# Side-chain swaps in a minibinder against a Peniophora DRBM protein

The target is a DRBM domain-containing protein from an unclassified Peniophora.

Target sequence: MTPDFQSSVDYIMILNNYLGRTKQLSGFRWQLTQDGLLQSPKHHAIAQLNGEMIGSGSGESKNIAKKNAAFSALVHLGQL

Starting minibinder sequence: SKKIDRALQLFIKVKKGDKKAKKQLKKLLKKIKKLGGPFKDFAEVALADLNSDDDDGDQVDAAFKFLYIDLQ

The two are predicted to dock like this:
Amino acid sequence: MTPDFQSSVDYIMILNNYLGRTKQLSGFRWQLTQDGLLQSPKHHAIAQLNGEMIGSGSGESKNIAKKNAAFSALVHLGQL
Amino acid sequence: SKKIDRALQLFIKVKKGDKKAKKQLKKLLKKIKKLGGPFKDFAEVALADLNSDDDDGDQVDAAFKFLYIDLQ
Repeated sequence: MTPDFQSSVDYIMILNNYLGRTKQLSGFRWQLTQDGLLQSPKHHAIAQLNGEMIGSGSGESKNIAKKNAAFSALVHLGQL
Repeated sequence: SKKIDRALQLFIKVKKGDKKAKKQLKKLLKKIKKLGGPFKDFAEVALADLNSDDDDGDQVDAAFKFLYIDLQ
């Protein structure tokens, strides 16, 4: 079952707290890229843990992309 | 330790937009990483976040939080 995305939830904070609590912050990296026109950029975020992609997302801003990727990562980690 | 406390003081300034503090913090974190002691992983996380295009510092905040919890 895939959990429902909730726009009011701070998935980035939840992910960071999980990684910190489990001592996995040192193996975690964001990969951020941008494409599209400067007036309408599209941001992509990949959450990587120990070299493995555990989540991905995109959006109109870095924070939107990271939030979507953090949700994806939390589902992958079984934390949602 | 003195280096960790100083790093926190610099990071507080970095969150306020202080570009000199950001350079000083990176330099201090590189020194902490080279020491190879118990704070090496903390320094690696903080440097990675500060060097990224992700300028909000949320992983540095988390790194300090769990470092000070571990020091309890």

Every structure and binding outcome here is a computed prediction, and none has been measured.

## The binding face of helices 3 and 4

What does F66Q, in the binder's helix 4, do to the starting design?

Prediction: The mutant ranks about the same. F66 rests against target N17, G20 and R21, while glutamine keeps the G20 contact and hydrogen bonds to the R21 backbone. Elsewhere, binder A62 gains contact with target N16, but binder A48 and D53 lose theirs with target R29 and K62. Gains and losses appear to cancel, and the starting design remains the current lead.

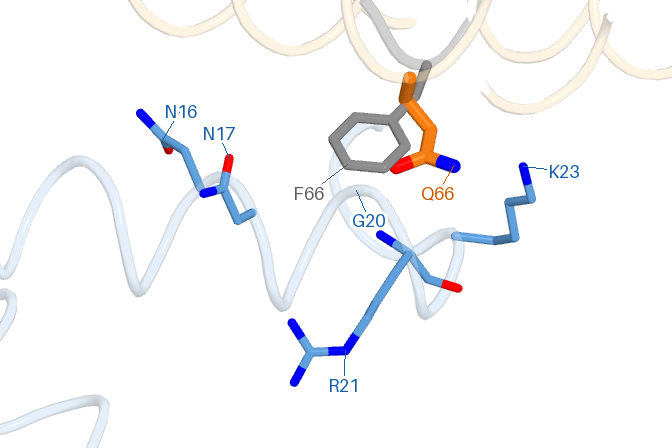
Binder swap F66Q, with the old side chain in gray, the new one in orange, and target N16, N17, G20, R21 and K23 in blue. Here and below, any dashes link polar atoms that lie close in one sampled model; the text follows the consensus of the predictions, so the two can differ.

How does D58N, near the start of helix 4, compare?

Prediction: It is expected to be a weaker binder. D58 hydrogen bonds to target N16 and forms a salt bridge with target K66. Asparagine has nearly the same shape but no charge, which suggests that the charge matters, although the mutant cannot be placed reliably on the target.

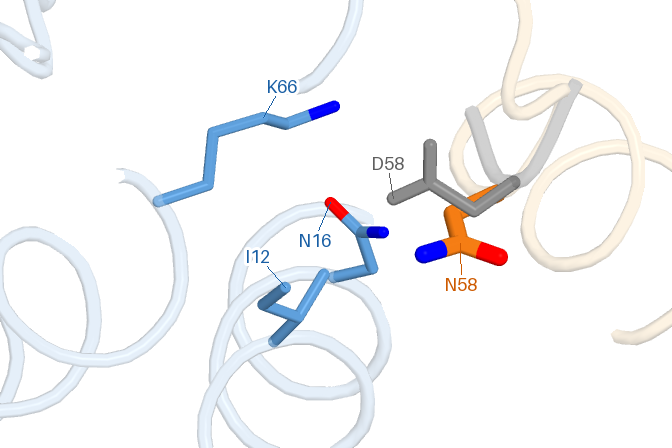
Binder swap D58N with target I12, N16 and K66.

What if the binder carries F66K?

Prediction: This swap is predicted to destabilize the complex. It removes the ring lying across target N17, G20 and R21, and the new arrangement is uncertain. Since neutral glutamine is tolerated, the trouble may be a positive charge near target R21 and K23.

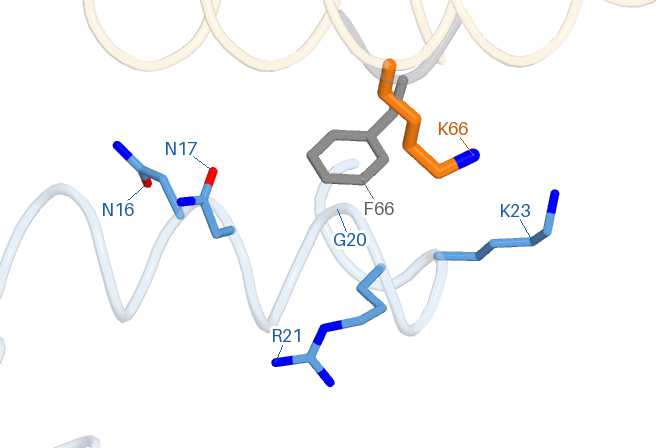
Binder swap F66K laid onto the earlier design's pose, with target N16, N17, G20, R21 and K23.

In helix 3, what is the effect of A48M?

Prediction: Predicted binding is weaker. The methyl group of binder A48 sits against target R29, and there may be too little room for methionine. With no dependable model of the mutant complex, crowding remains an inference.

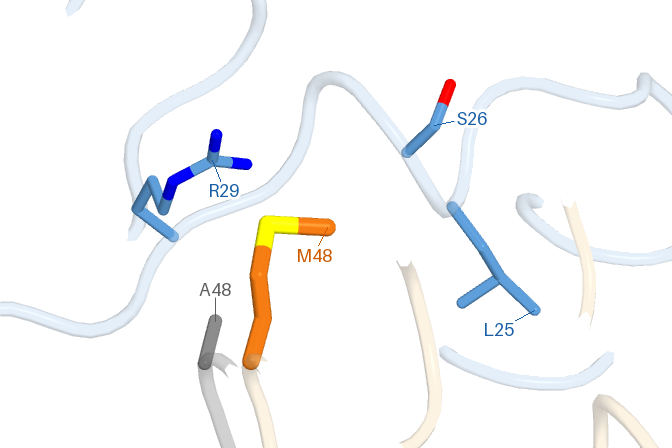
Binder swap A48M with target L25, S26 and R29.

Back in helix 4, how does F66H fare?

Prediction: It ranks lower than the current lead. Histidine is aromatic, but no clear binding mode emerges for it. Its smaller, polar ring may cover target N17, G20 and R21 less well than phenylalanine, while lacking the flexibility to make glutamine's hydrogen bond to the backbone.

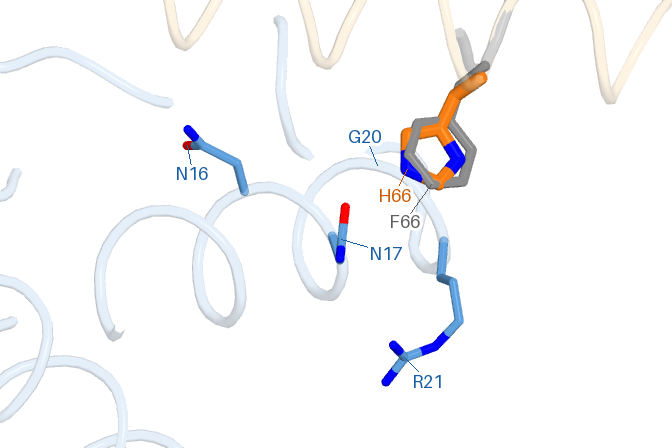
Binder swap F66H with target N16, N17, G20 and R21.

What follows from D70L, near the binder's C-terminus?

Prediction: The mutant is expected to be a weaker binder. D70 forms a salt bridge with K23 in a target loop. Leucine offers that lysine neither a charge nor a hydrogen bond, a likely reason for the drop, though its own position is unresolved.

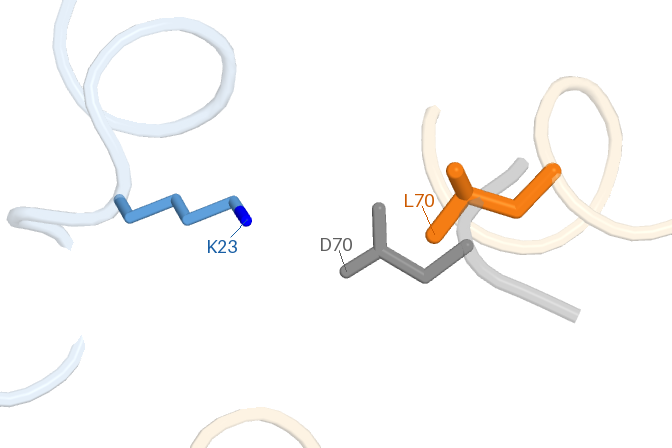
Binder swap D70L with target K23.

What happens with A62G, in the middle of helix 4?

Prediction: The swap is predicted to destabilize the complex. Binder A62 only grazes target N16 and L25, and the mutant's placement is doubtful. Glycine removes that light contact and generally favors helices less than alanine, so it may loosen helix 4.

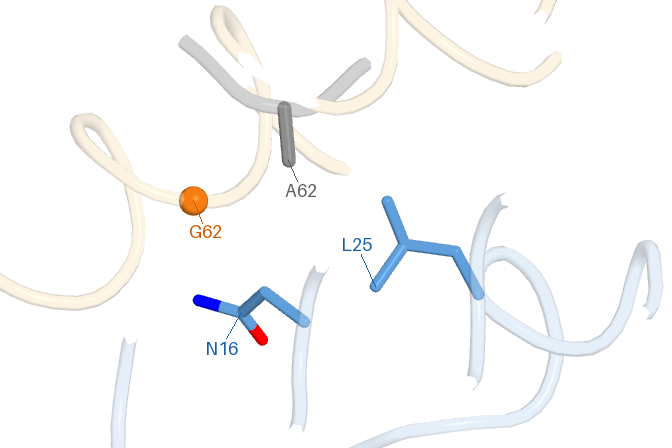
Binder swap A62G with target N16 and L25.

And A62V, at the same position?

Prediction: This mutant also ranks lower, with no trustworthy picture of how it docks. Branched valine may crowd target N16 and L25, which alanine just reaches. Like glycine, it is also a poorer helix former, so fit or helix stability could explain both results.

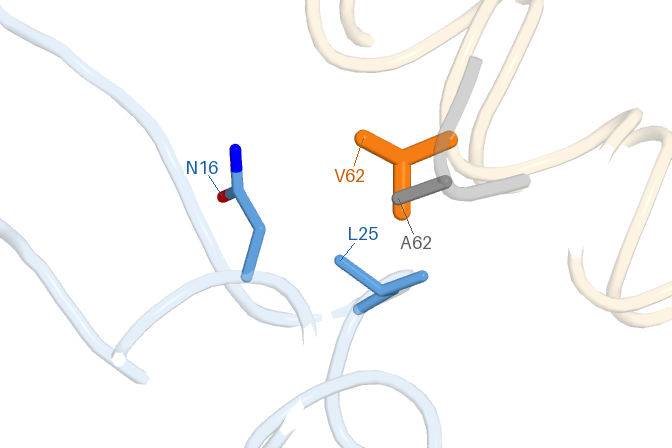
Binder swap A62V with target N16 and L25.

## Helix 4 and the loop before it

How does the design respond to V60T in helix 4?

Prediction: Predicted binding is stronger, and this mutant becomes the current lead. Neither valine nor threonine keeps a consistent contact with the target, so the contacts do not explain the gain. The swap replaces a methyl group with a hydroxyl, and any effect may act through the binder's own structure.

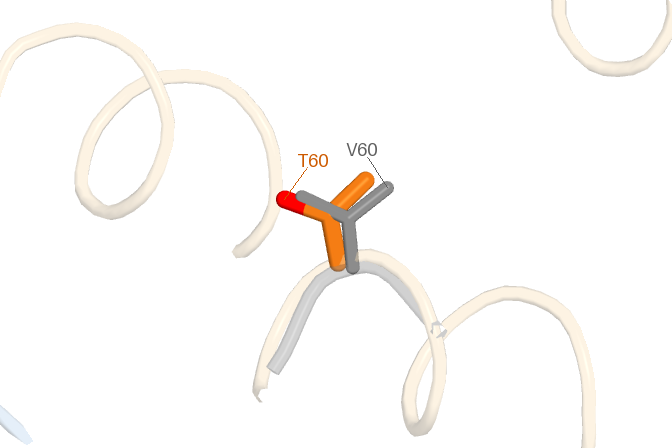
Binder swap V60T, with no target residue close enough to draw.

With V60T in place, what does K65E in helix 4 do?

Prediction: It is predicted to destabilize the complex greatly. Binder K65 hydrogen bonds to target N17, whereas the mutant has no well-defined place on the target. Glutamate is shorter, opposite in charge and unable to donate a hydrogen bond as lysine does, and any of these differences could matter.

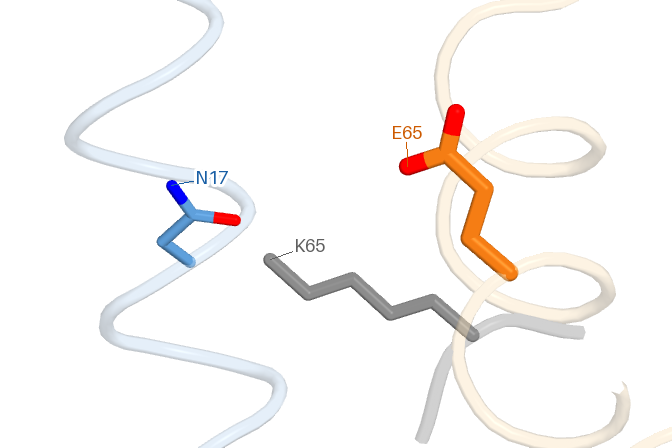
Binder swap K65E laid onto the earlier design's pose, with target N17.

Where does the neutral swap K65Q rank?

Prediction: It too ranks far lower than the current lead. Glutamine could in principle hydrogen bond to target N17, but no reliable structure shows it doing so. Charge reversal alone cannot explain both mutants, which points to lysine's reach, its positive charge or both.

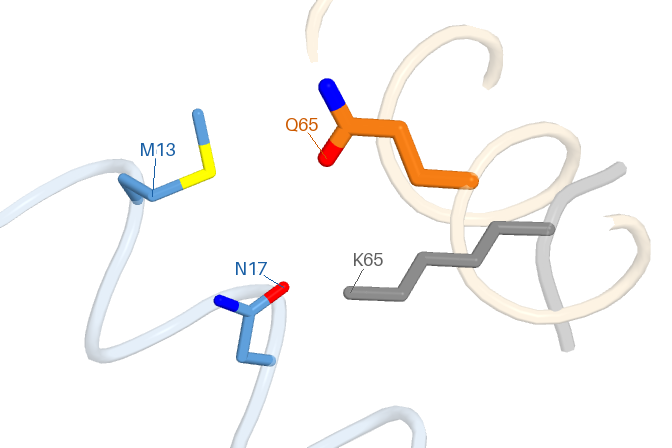
Binder swap K65Q with target M13 and N17.

What is the outcome of D70I, toward the end of helix 4?

Prediction: The mutant is expected to be a much weaker binder. In the current lead, D70 only brushes target K23, and the isoleucine's position is uncertain, so contacts alone hardly account for so large a drop. Taken with D70L, it suggests that a hydrophobic side chain is a poor substitute for an acid near this lysine.

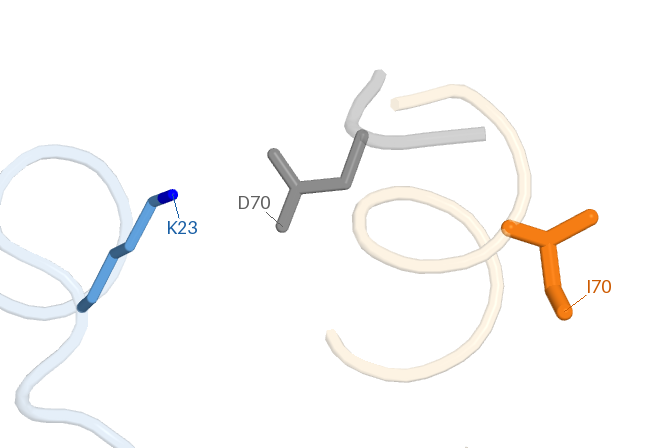
Binder swap D70I laid onto the earlier design's pose, with target K23.

In the loop between helices 3 and 4, how does D53E fare?

Prediction: Predicted binding is far weaker. Binder D53 meets target K62 through a backbone hydrogen bond, which does not readily explain the result, and the mutant yields no convincing complex. Because the charge is unchanged, the loop's shape may depend on the shorter aspartate.

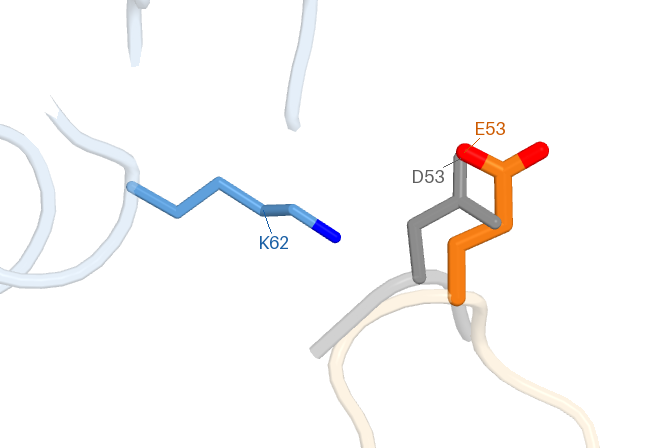
Binder swap D53E with target K62.

## The helical scaffold around the interface

What does K2S, at the start of helix 1, do to the current lead?

Prediction: It is predicted to stabilize the complex, making K2S/V60T the current lead. Binder position 2 has no lasting contact with the target before or after the swap. Elsewhere, binder D58 gains a contact with target I12, though how the swap would bring this about is unclear.

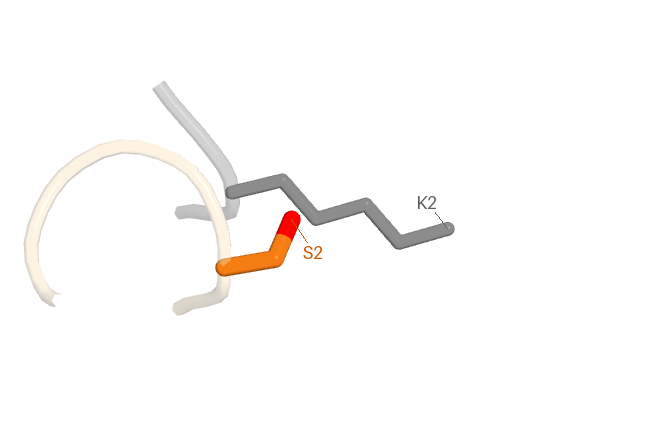
Binder swap K2S, with no target residue near enough to show.

How does L47Q in helix 3 compare?

Prediction: The mutant ranks higher, and K2S/L47Q/V60T is now the current lead. Neither leucine nor glutamine steadily engages the target, so the contacts offer no explanation. A polar side chain may simply suit this part of the binder better.

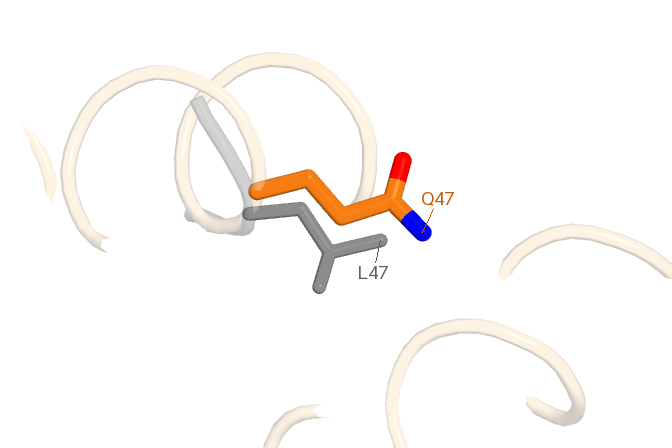
Binder swap L47Q, with no target residue within drawing range.

What about Q24E in helix 2?

Prediction: Predicted binding is essentially unchanged, and the swap is not carried forward. Binder position 24 makes no regular contact with the target as either amide or acid. Extra negative charge does not seem to help automatically, even against a site rich in lysine and arginine.

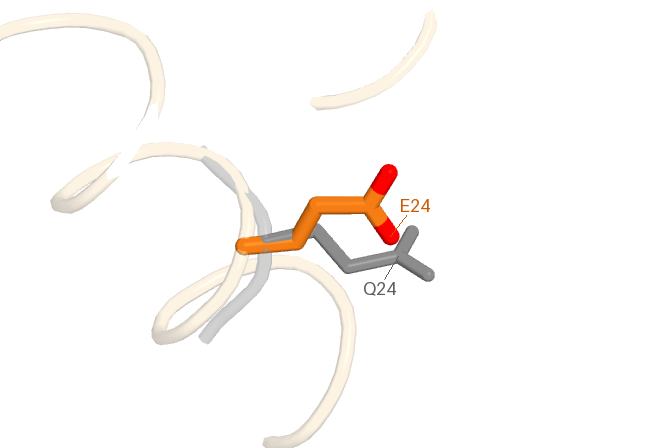
Binder swap Q24E, with no target residue close enough to appear.

## The acidic loop and the tip of helix 4

What happens with G57Y, in the loop just before helix 4?

Prediction: The mutant is expected to be a stronger binder, so G57Y joins the current lead. Despite its size, tyrosine makes no persistent target contact, and neither does the glycine it replaces. It may restrict the loop between binder D56 and D58, both partners of target K66, but the contacts do not establish a cause.

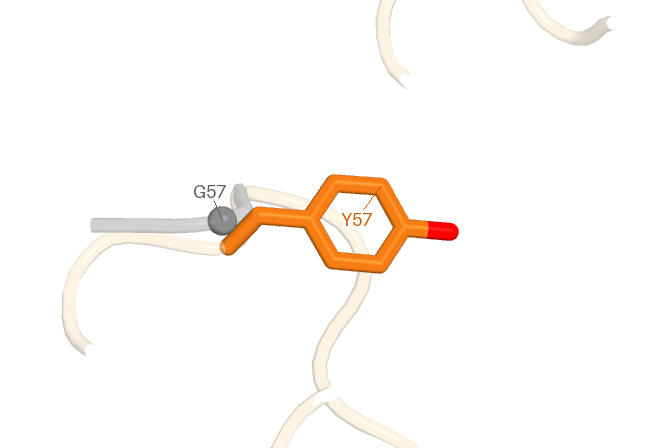
Binder swap G57Y, with no target residue near enough to draw.

Where does D70E in helix 4 rank?

Prediction: It ranks about level with the current lead, which keeps D70. Here both aspartate and glutamate form a salt bridge with target K23. Set beside the leucine and isoleucine mutants, this suggests that charge matters more than length at this position.

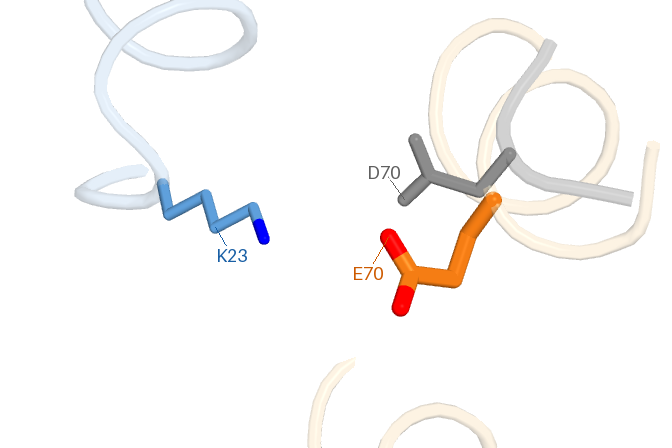
Binder swap D70E with target K23.

In the binder's loop, what is the effect of D54M?

Prediction: Predicted binding holds about steady, and the swap is not kept. D54 lies against target L32 and K66 and forms a salt bridge with that lysine. Methionine gives up the salt bridge, still touches both residues and also reaches target W30, so added nonpolar contact may offset the lost charge pair.

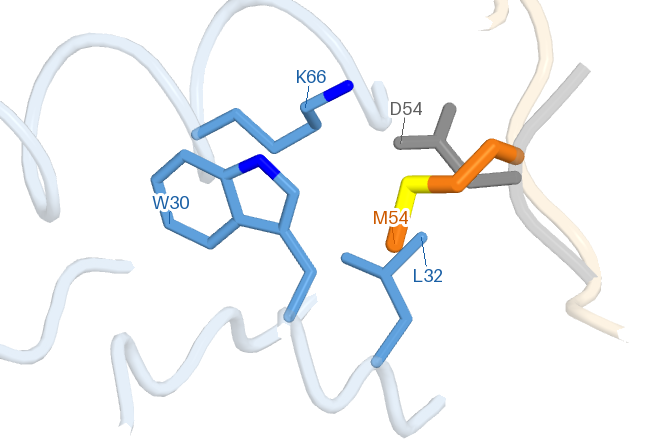
Binder swap D54M with target W30, L32 and K66.

## The whole interface

The best design overall is K2S/L47Q/G57Y/V60T. It ranks far higher than the starting design, and its interface is predicted with confidence.

Final sequence: SSKIDRALQLFIKVKKGDKKAKKQLKKLLKKIKKLGGPFKDFAEVAQADLNSDDDDYDQTDAAFKFLYIDLQ

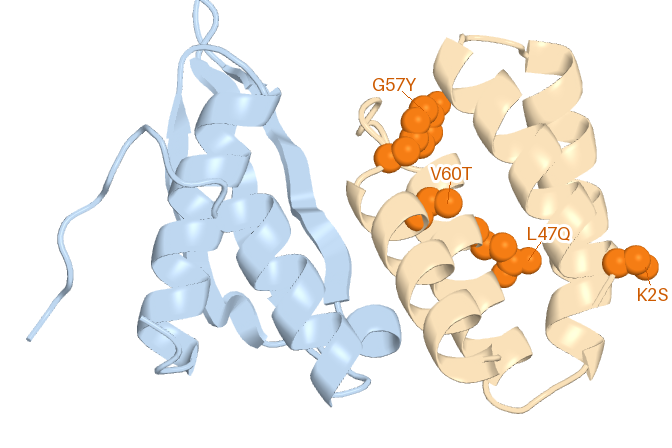
The whole final complex, with the target in pale blue, the binder in pale orange and the side chains that differ from the start as orange spheres.

The predictions favor a binder that meets this target's lysines with acidic side chains. Binder D54, D56 and D58 gather around target K66, and D58 also touches target I12 and hydrogen bonds to target N16 and W30. Aspartate is preferred over asparagine at binder position 58 and over glutamate at 53, while 54 also accepts methionine. At binder position 70, either acid pairs with target K23.

Along helix 4, the predictions favor lysine at 65 for target N17, alanine at 62 against target N16 and L25, and phenylalanine or glutamine at 66 over target G20 and R21. Binder Q59 hydrogen bonds to target N16 and rests on target F28 and W30, while D41, V45 and A48 of helix 3 cover target L25, S26 and R29. Of these four binder positions only 48 is tested, and it prefers alanine to methionine.

The changes to avoid in the binder, by these predictions, are removing the charge at 58, lengthening D53, replacing K65 with glutamate or glutamine, and placing methionine at 48, glycine or valine at 62, lysine or histidine at 66, or a hydrophobic residue at 70. Every retained swap lies at a position without steady target contact, so the predictions favor keeping the contacting side chains and refining the binder around them.